The target, the antirestriction protein ArdA from Corynebacterium cystitidis, poses a problem of mixed chemistry. Its site sets acidic side chains among aromatic and aliphatic ones, so a binder must cover greasy surface while leaving carboxylates paired or in water. The binder here is a nanobody, and both chains are numbered sequentially, without an antibody scheme. All structures and outcomes are computed, and no experiment supports them.

Target sequence: MTWELMAFDPAAVPCSTYEDVAEWKNRAMHDPSYRGEESERANNFYLDLSEKFPAFNPDEADEEELDAMIEASDEVLLYDDLFVDYVADADYVYGWFGYGLAEKVEAFAREKAKELGLAYFDVNECTITMPDGSVLKK

Starting nanobody, the first incumbent: QVQLQESGGGLVQPGGSLRLSCAASGDTLLIHNYGWYRQSPGKQRELVATINFHGTTVHVYSVKGRFTISRENAKNAWYLQMNSLKPEDTGVYYCHARRPFEPGSWGQGTQVTVSS

Backbone model:
């Protein structure tokens, strides 16, 4: 099981309501013909998040890679907690994280999204925090 | 199920160039993101660059201007052109492909060594 988040550029996405965003998200992630408007803010979010939490699948890593990941992370106690992966596009970043990382990732990602002017979609709680602090709810 | 194979690694002098290639086979439809990662001994695997299925690229700051990711849609292949190589670029380079709702696939890695 993974904890999930999505950051997106609200200037590029129909986001008047939670349902607008949910419909956009489904199209953006399932439709290979989808073309998002390029967002430097979304790209910078991806770079900053992936630098701090590099993509990593502990089930496919060798022992040297696992040791390096644990050495770089002070709070991780289980190899399964190291899981990180991403999908990035022109106007959004979607991430999957091991639950052992979730608290630290959430704190960093929410602050980074606010700093960059992105909307933050908490996929598990079905809430979207807009850059101005307003929240869209299901 | 996507299988990835890297090629193009090797030994090169500082300032030199290499071009890495990744070939994807199997169920290659719906791949959303294509990437290159690298790992030096004793360090975490780190992002180098990604390109998505409609051509948007992202490069980490340490390689911007020197490395270029590209993709050939018709060949299920993507590349990393590495110019102005430095000793700190030494490591194992992995290609990565991600579909939106499945764990990403990794190649086995290709060694790049930049030594004076």

Problem: What does His96Asp do in the nanobody's CDR3?

Solution: Computed binding goes down sharply, and the variant has no reliable pose. His96 hydrogen-bonds to the target's Asp85, so the mutation probably sets like charges against each other. The incumbent stays.

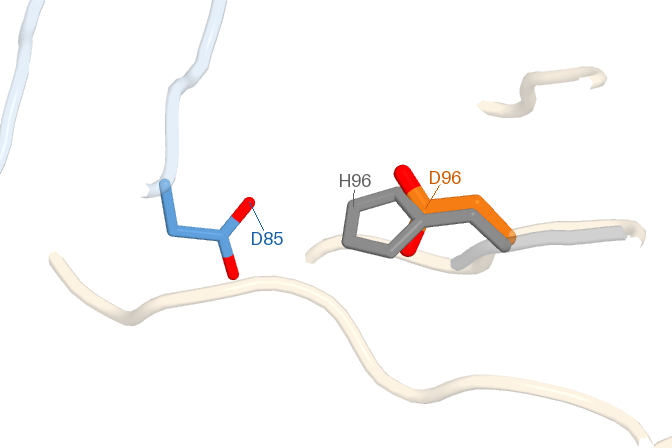
His96Asp overlaid on the earlier pose by the target's Asp85, with the old side chain gray, the new one orange and target residues blue. The close-ups each come from a single predicted structure, whose polar contacts are dashed; the text counts only contacts that most of the models share.

Problem: How does Pro100Glu fare in the same loop?

Solution: It is predicted to destabilize the complex severely, leaving the pose uncertain, and is dropped. Pro100 rests against the target's Met29. Glutamate may both loosen the loop and put charge against a nonpolar neighbor.

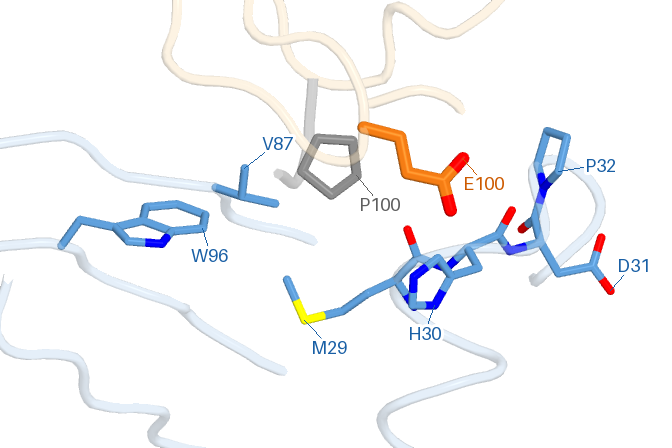
Pro100Glu overlaid on the earlier pose, near the target's Met29, His30 and Trp96.

Problem: What happens when Arg98Met, Pro100Glu and Phe101Leu are combined in CDR3?

Solution: The set is predicted to weaken binding greatly, gives no dependable pose and is discarded. Arg98 forms a salt bridge with the target's Asp85 and lies against Val87 and Trp96, while Phe101 covers the target's Met29 and His30. Methionine cannot keep the bridge, but Pro100Glu is already damaging alone, so the other mutations cannot be judged.

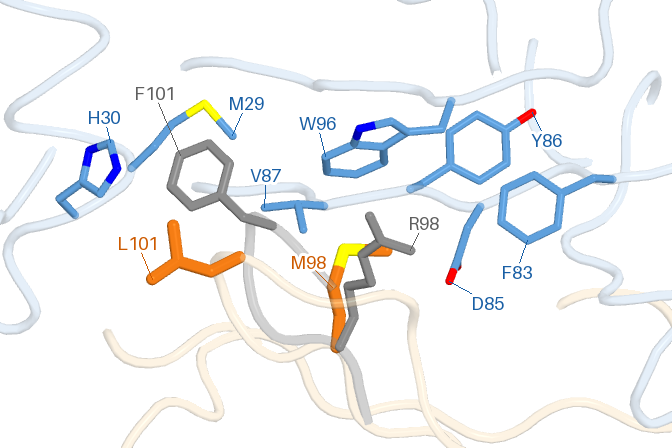
Arg98Met and Phe101Leu overlaid on the earlier pose, with the target's Met29, His30, Asp85 and Trp96.

Problem: What of His32Met and Asn33Ile in CDR1, with Phe53Tyr in CDR2?

Solution: Together they are predicted to impair binding badly, with no trustworthy pose, and the incumbent stands. His32 hydrogen-bonds to the target's Tyr92, Asn33 to the backbone of its Ala88, and Phe53 touches its Pro32. Losing the polar CDR1 side chains is a plausible cause, though none of the mutations is isolated.

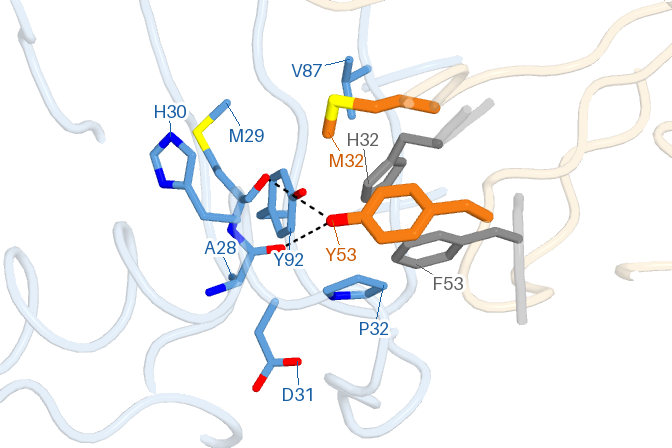
His32Met and Phe53Tyr near the target's Pro32, Val87 and Tyr92.

Problem: What does Phe53Leu do on its own?

Solution: Computed binding goes up, and this variant becomes the incumbent. Leucine meets the target's Pro32 as phenylalanine does. The nanobody's His54 gains contact with the target's Ser33 but loses its hydrogen bond to Asp89, which the nanobody's His32 also stops packing against. These shifts do not clearly explain the gain.

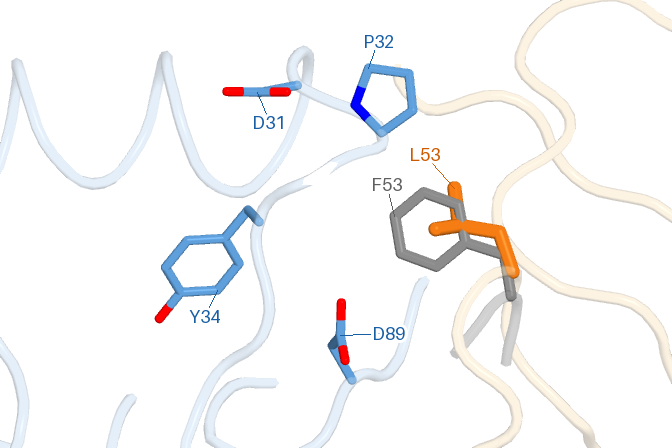
Phe53Leu beside the target's Pro32, Tyr34 and Asp89.

Problem: How do Thr50Lys and His54Asn in CDR2 fare with Pro100Ala in CDR3?

Solution: The combination is predicted to destabilize the complex greatly, and with no credible pose it is set aside. Thr50 sits against the target's Tyr46 and Pro100 against its Met29, while His54 hydrogen-bonds to the target backbone at Pro32 and Tyr34. Any of these could be the costly one to disturb.

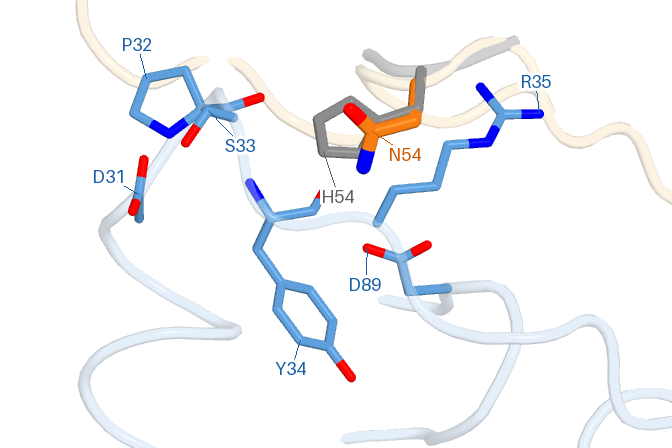
His54Asn overlaid on the earlier pose, along the target's Pro32 to Arg35.

Problem: What follows from Asn33Tyr, Pro100Tyr and Phe101Tyr, across CDR1 and CDR3?

Solution: Computed binding goes down steeply, no pose is convincing, and the incumbent remains. Asn33 fits against the target's Val87 and Ala88, Pro100 against its Met29, and Phe101 against its His30. Large rings may crowd the first two positions, but the blame cannot be divided.

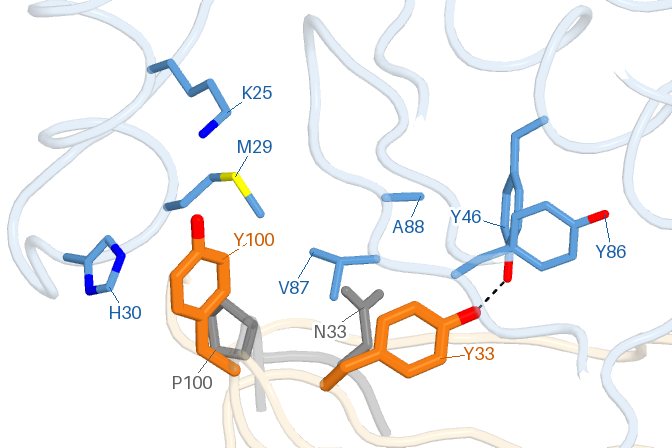
Asn33Tyr and Pro100Tyr near the target's Met29, His30, Val87 and Ala88.

Problem: What is the effect of Ser105Thr, at the end of CDR3?

Solution: It is predicted to weaken binding and is not kept. Serine only grazes the target's Glu60, and threonine makes no lasting contact. So faint a change hardly accounts for the result.

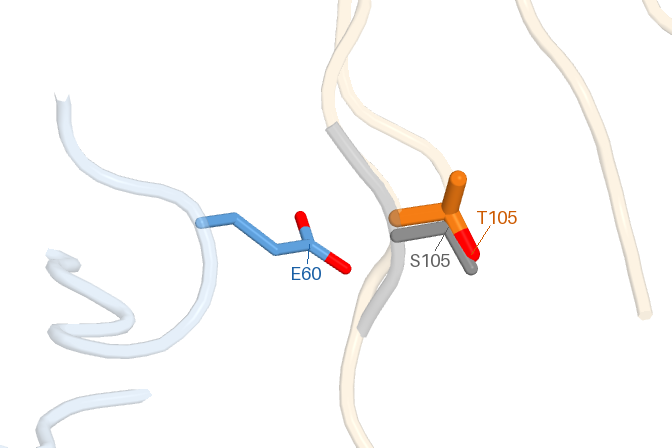
Ser105Thr near the target's Glu60.

Problem: What is the effect of Thr56Ser in CDR2?

Solution: This mutation is predicted to strengthen binding and is carried forward. Threonine leans on the target's Ala90, whereas serine hydrogen-bonds to its Glu38. Shedding the methyl group may let the hydroxyl turn toward that carboxylate.

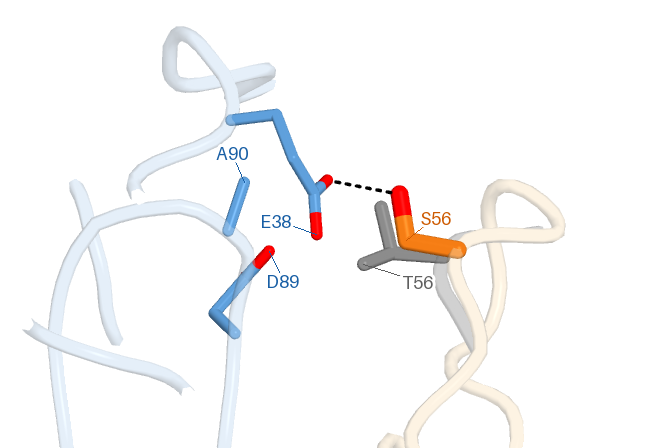
Thr56Ser with the target's Glu38, Asp89 and Ala90.

Problem: How does Asn33Gln fare in CDR1?

Solution: It is predicted to impair binding severely, the pose is in doubt, and the nanobody keeps Asn33. That residue nestles against the target's Val87 and Ala88 and hydrogen-bonds to the Ala88 backbone. Glutamine offers the same amide on a longer stem, which suggests that reach matters here.

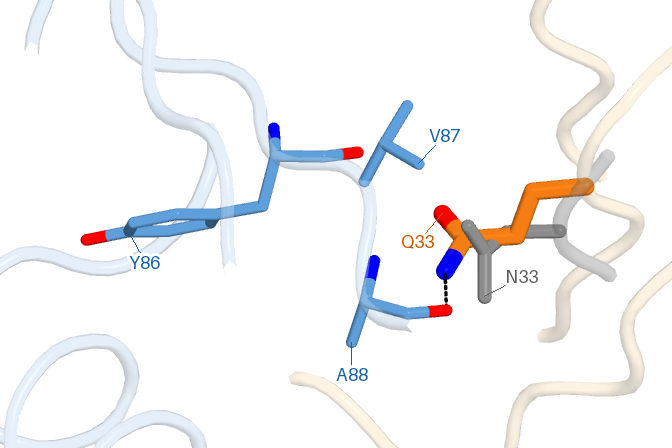
Asn33Gln beside the target's Tyr86, Val87 and Ala88.

Problem: What does Phe101Asp do in CDR3?

Solution: The variant is predicted to stabilize the complex and takes over as incumbent. A ring lying on the target's Met29 and His30 gives way to a carboxylate that hydrogen-bonds to His30, apparently a better match for that polar residue. Elsewhere, the nanobody's His32 gains a hydrogen bond to the target's Tyr92, while the nanobody's Tyr94 loses one to the target's Glu65.

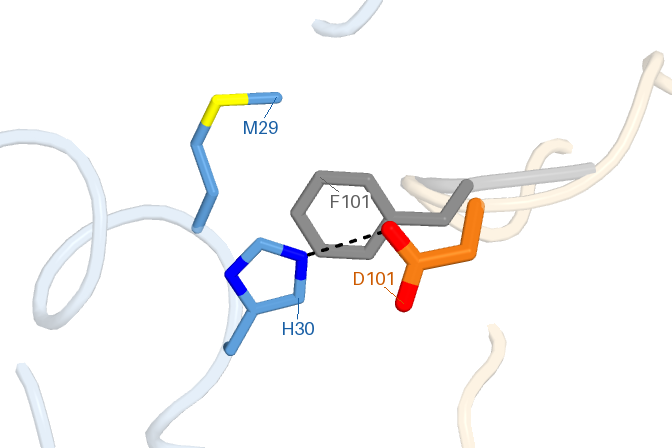
Phe101Asp next to the target's Met29 and His30.

Problem: What happens with His54Asp in CDR2?

Solution: Computed binding goes down a long way, no reliable pose emerges, and His54 is retained. It lies along the target's Tyr34 and Arg35 and hydrogen-bonds to the backbone of Pro32 and Tyr34. Aspartate might seem to suit the arginine, but it probably cannot replace the ring's packing or its ability to donate hydrogen bonds.

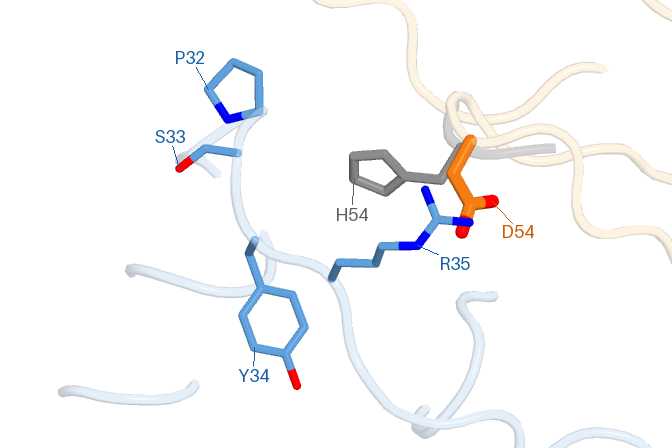
His54Asp overlaid on the earlier pose, by the target's Pro32, Tyr34 and Arg35.

Problem: How does Val58Ile fare in CDR2?

Solution: Computed binding is essentially unchanged, so valine stays. Both side chains sit against the target's helix at Asn43, Tyr46 and Leu47. The extra carbon seems to fit without finding a new partner.

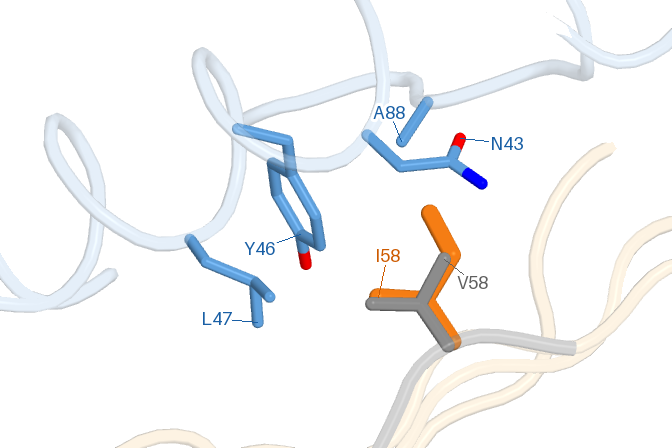
Val58Ile against the target's Asn43, Tyr46 and Leu47.

Problem: What comes of Asn52Ser and Leu53Trp in CDR2, with Ser105Arg in CDR3?

Solution: The set is predicted to improve binding, and all three enter the incumbent. Ser52 keeps asparagine's hydrogen bond to the target's Asp89 and also packs against it. Where leucine touches only the target's Pro32, Trp53 spreads from Met29 to Pro32 and hydrogen-bonds to Asp89. Arg105 turns a glancing contact with the target's Glu60 into a salt bridge. The nanobody's His54 also regains its bond to Asp89, while its His32 loses one there. Each mutation looks chemically apt, but none can be credited alone.

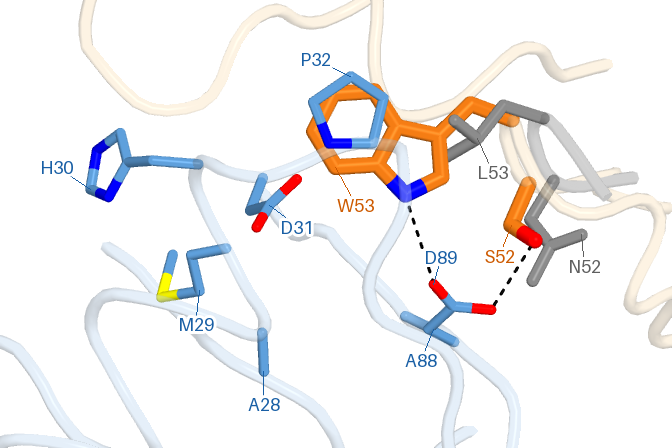
Asn52Ser and Leu53Trp with the target's Met29 to Pro32 and Asp89.

Problem: What does Thr57Ala do in CDR2?

Solution: Computed binding holds about level, and the incumbent is unchanged. Threonine just brushes the target's Glu38 and Asn43, and alanine has no steady partner, so this side chain probably contributes little.

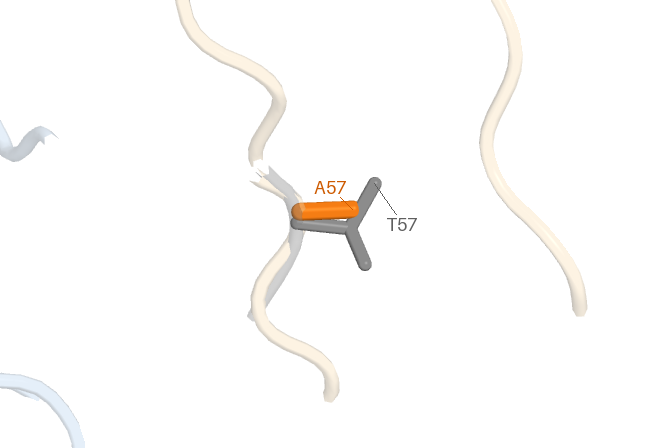
Thr57Ala, with no target residue near enough to draw.

Problem: How does His54Asn fare by itself?

Solution: It is predicted to weaken binding drastically, yields no dependable pose and is rejected. His54 now hydrogen-bonds to the target's Asp89 and the backbone of its Pro32 to Arg35 loop, and rests on Arg35. Since neutral asparagine fares badly just as aspartate does, the ring's shape and reach probably matter, beyond any effect of charge.

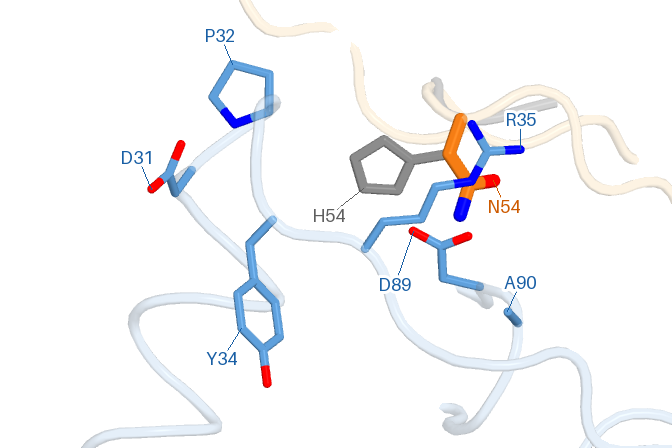
His54Asn overlaid on the earlier pose, among the target's Pro32, Tyr34, Arg35 and Asp89.

Problem: What is the effect of Asp101Glu in CDR3?

Solution: Computed binding stays much the same, and aspartate is kept. Either carboxylate hydrogen-bonds to the target's His30, so length seems to matter little, despite some shifts in packing around the nanobody's His54 and Pro100.

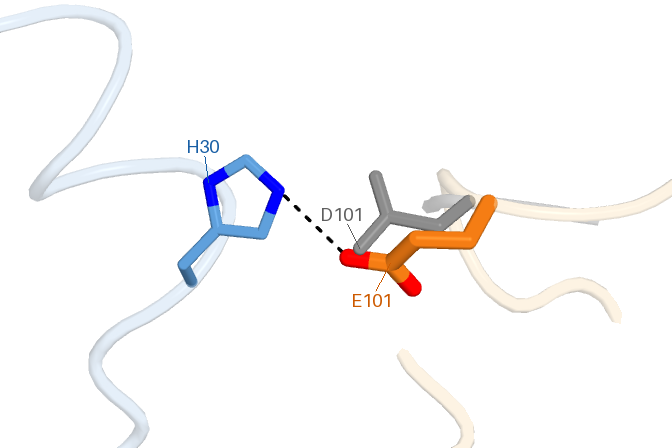
Asp101Glu beside the target's His30.

The best design overall carries Asn52Ser, Phe53Trp, Thr56Ser, Phe101Asp and Ser105Arg. It is predicted to bind far better than the start, with a confidently modelled interface.

Final nanobody: QVQLQESGGGLVQPGGSLRLSCAASGDTLLIHNYGWYRQSPGKQRELVATISWHGSTVHVYSVKGRFTISRENAKNAWYLQMNSLKPEDTGVYYCHARRPDEPGRWGQGTQVTVSS

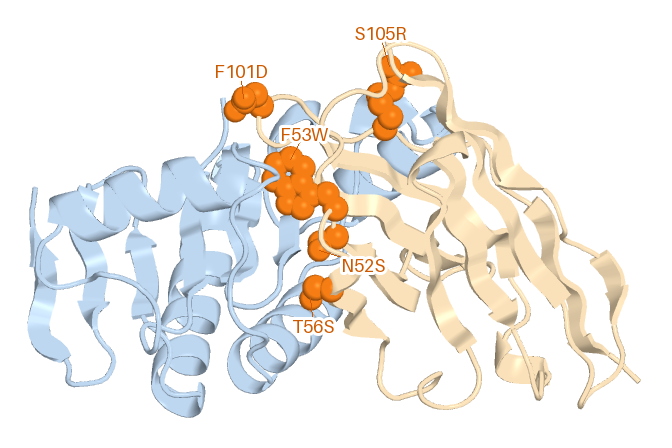
The final complex, with the target pale blue, the nanobody pale orange and the side chains that differ from the start as orange spheres.

The predictions favor a binder that meets this target's carboxylates with hydrogen-bond donors and positive charge. The nanobody's His96 and Arg98 face the target's Asp85, its Ser52, Trp53 and His54 gather at Asp89, its Ser56 reaches Glu38, and its Arg105 pairs with Glu60. Support for Ser52, Trp53 and Arg105 comes only as a group. The target's backbone appears to need closely fitted partners, namely asparagine at nanobody position 33 and histidine at 54.

Nonpolar contact comes from the nanobody's Trp53 and Pro100 around the target's Met29, and from valine or isoleucine at position 58 against the target's Tyr46 and Leu47. An acid of either length is favored at nanobody position 101, opposite the target's His30. The predictions argue against aspartate at nanobody position 96, glutamate at 100, aspartate or asparagine at 54, glutamine at 33 and threonine at 105.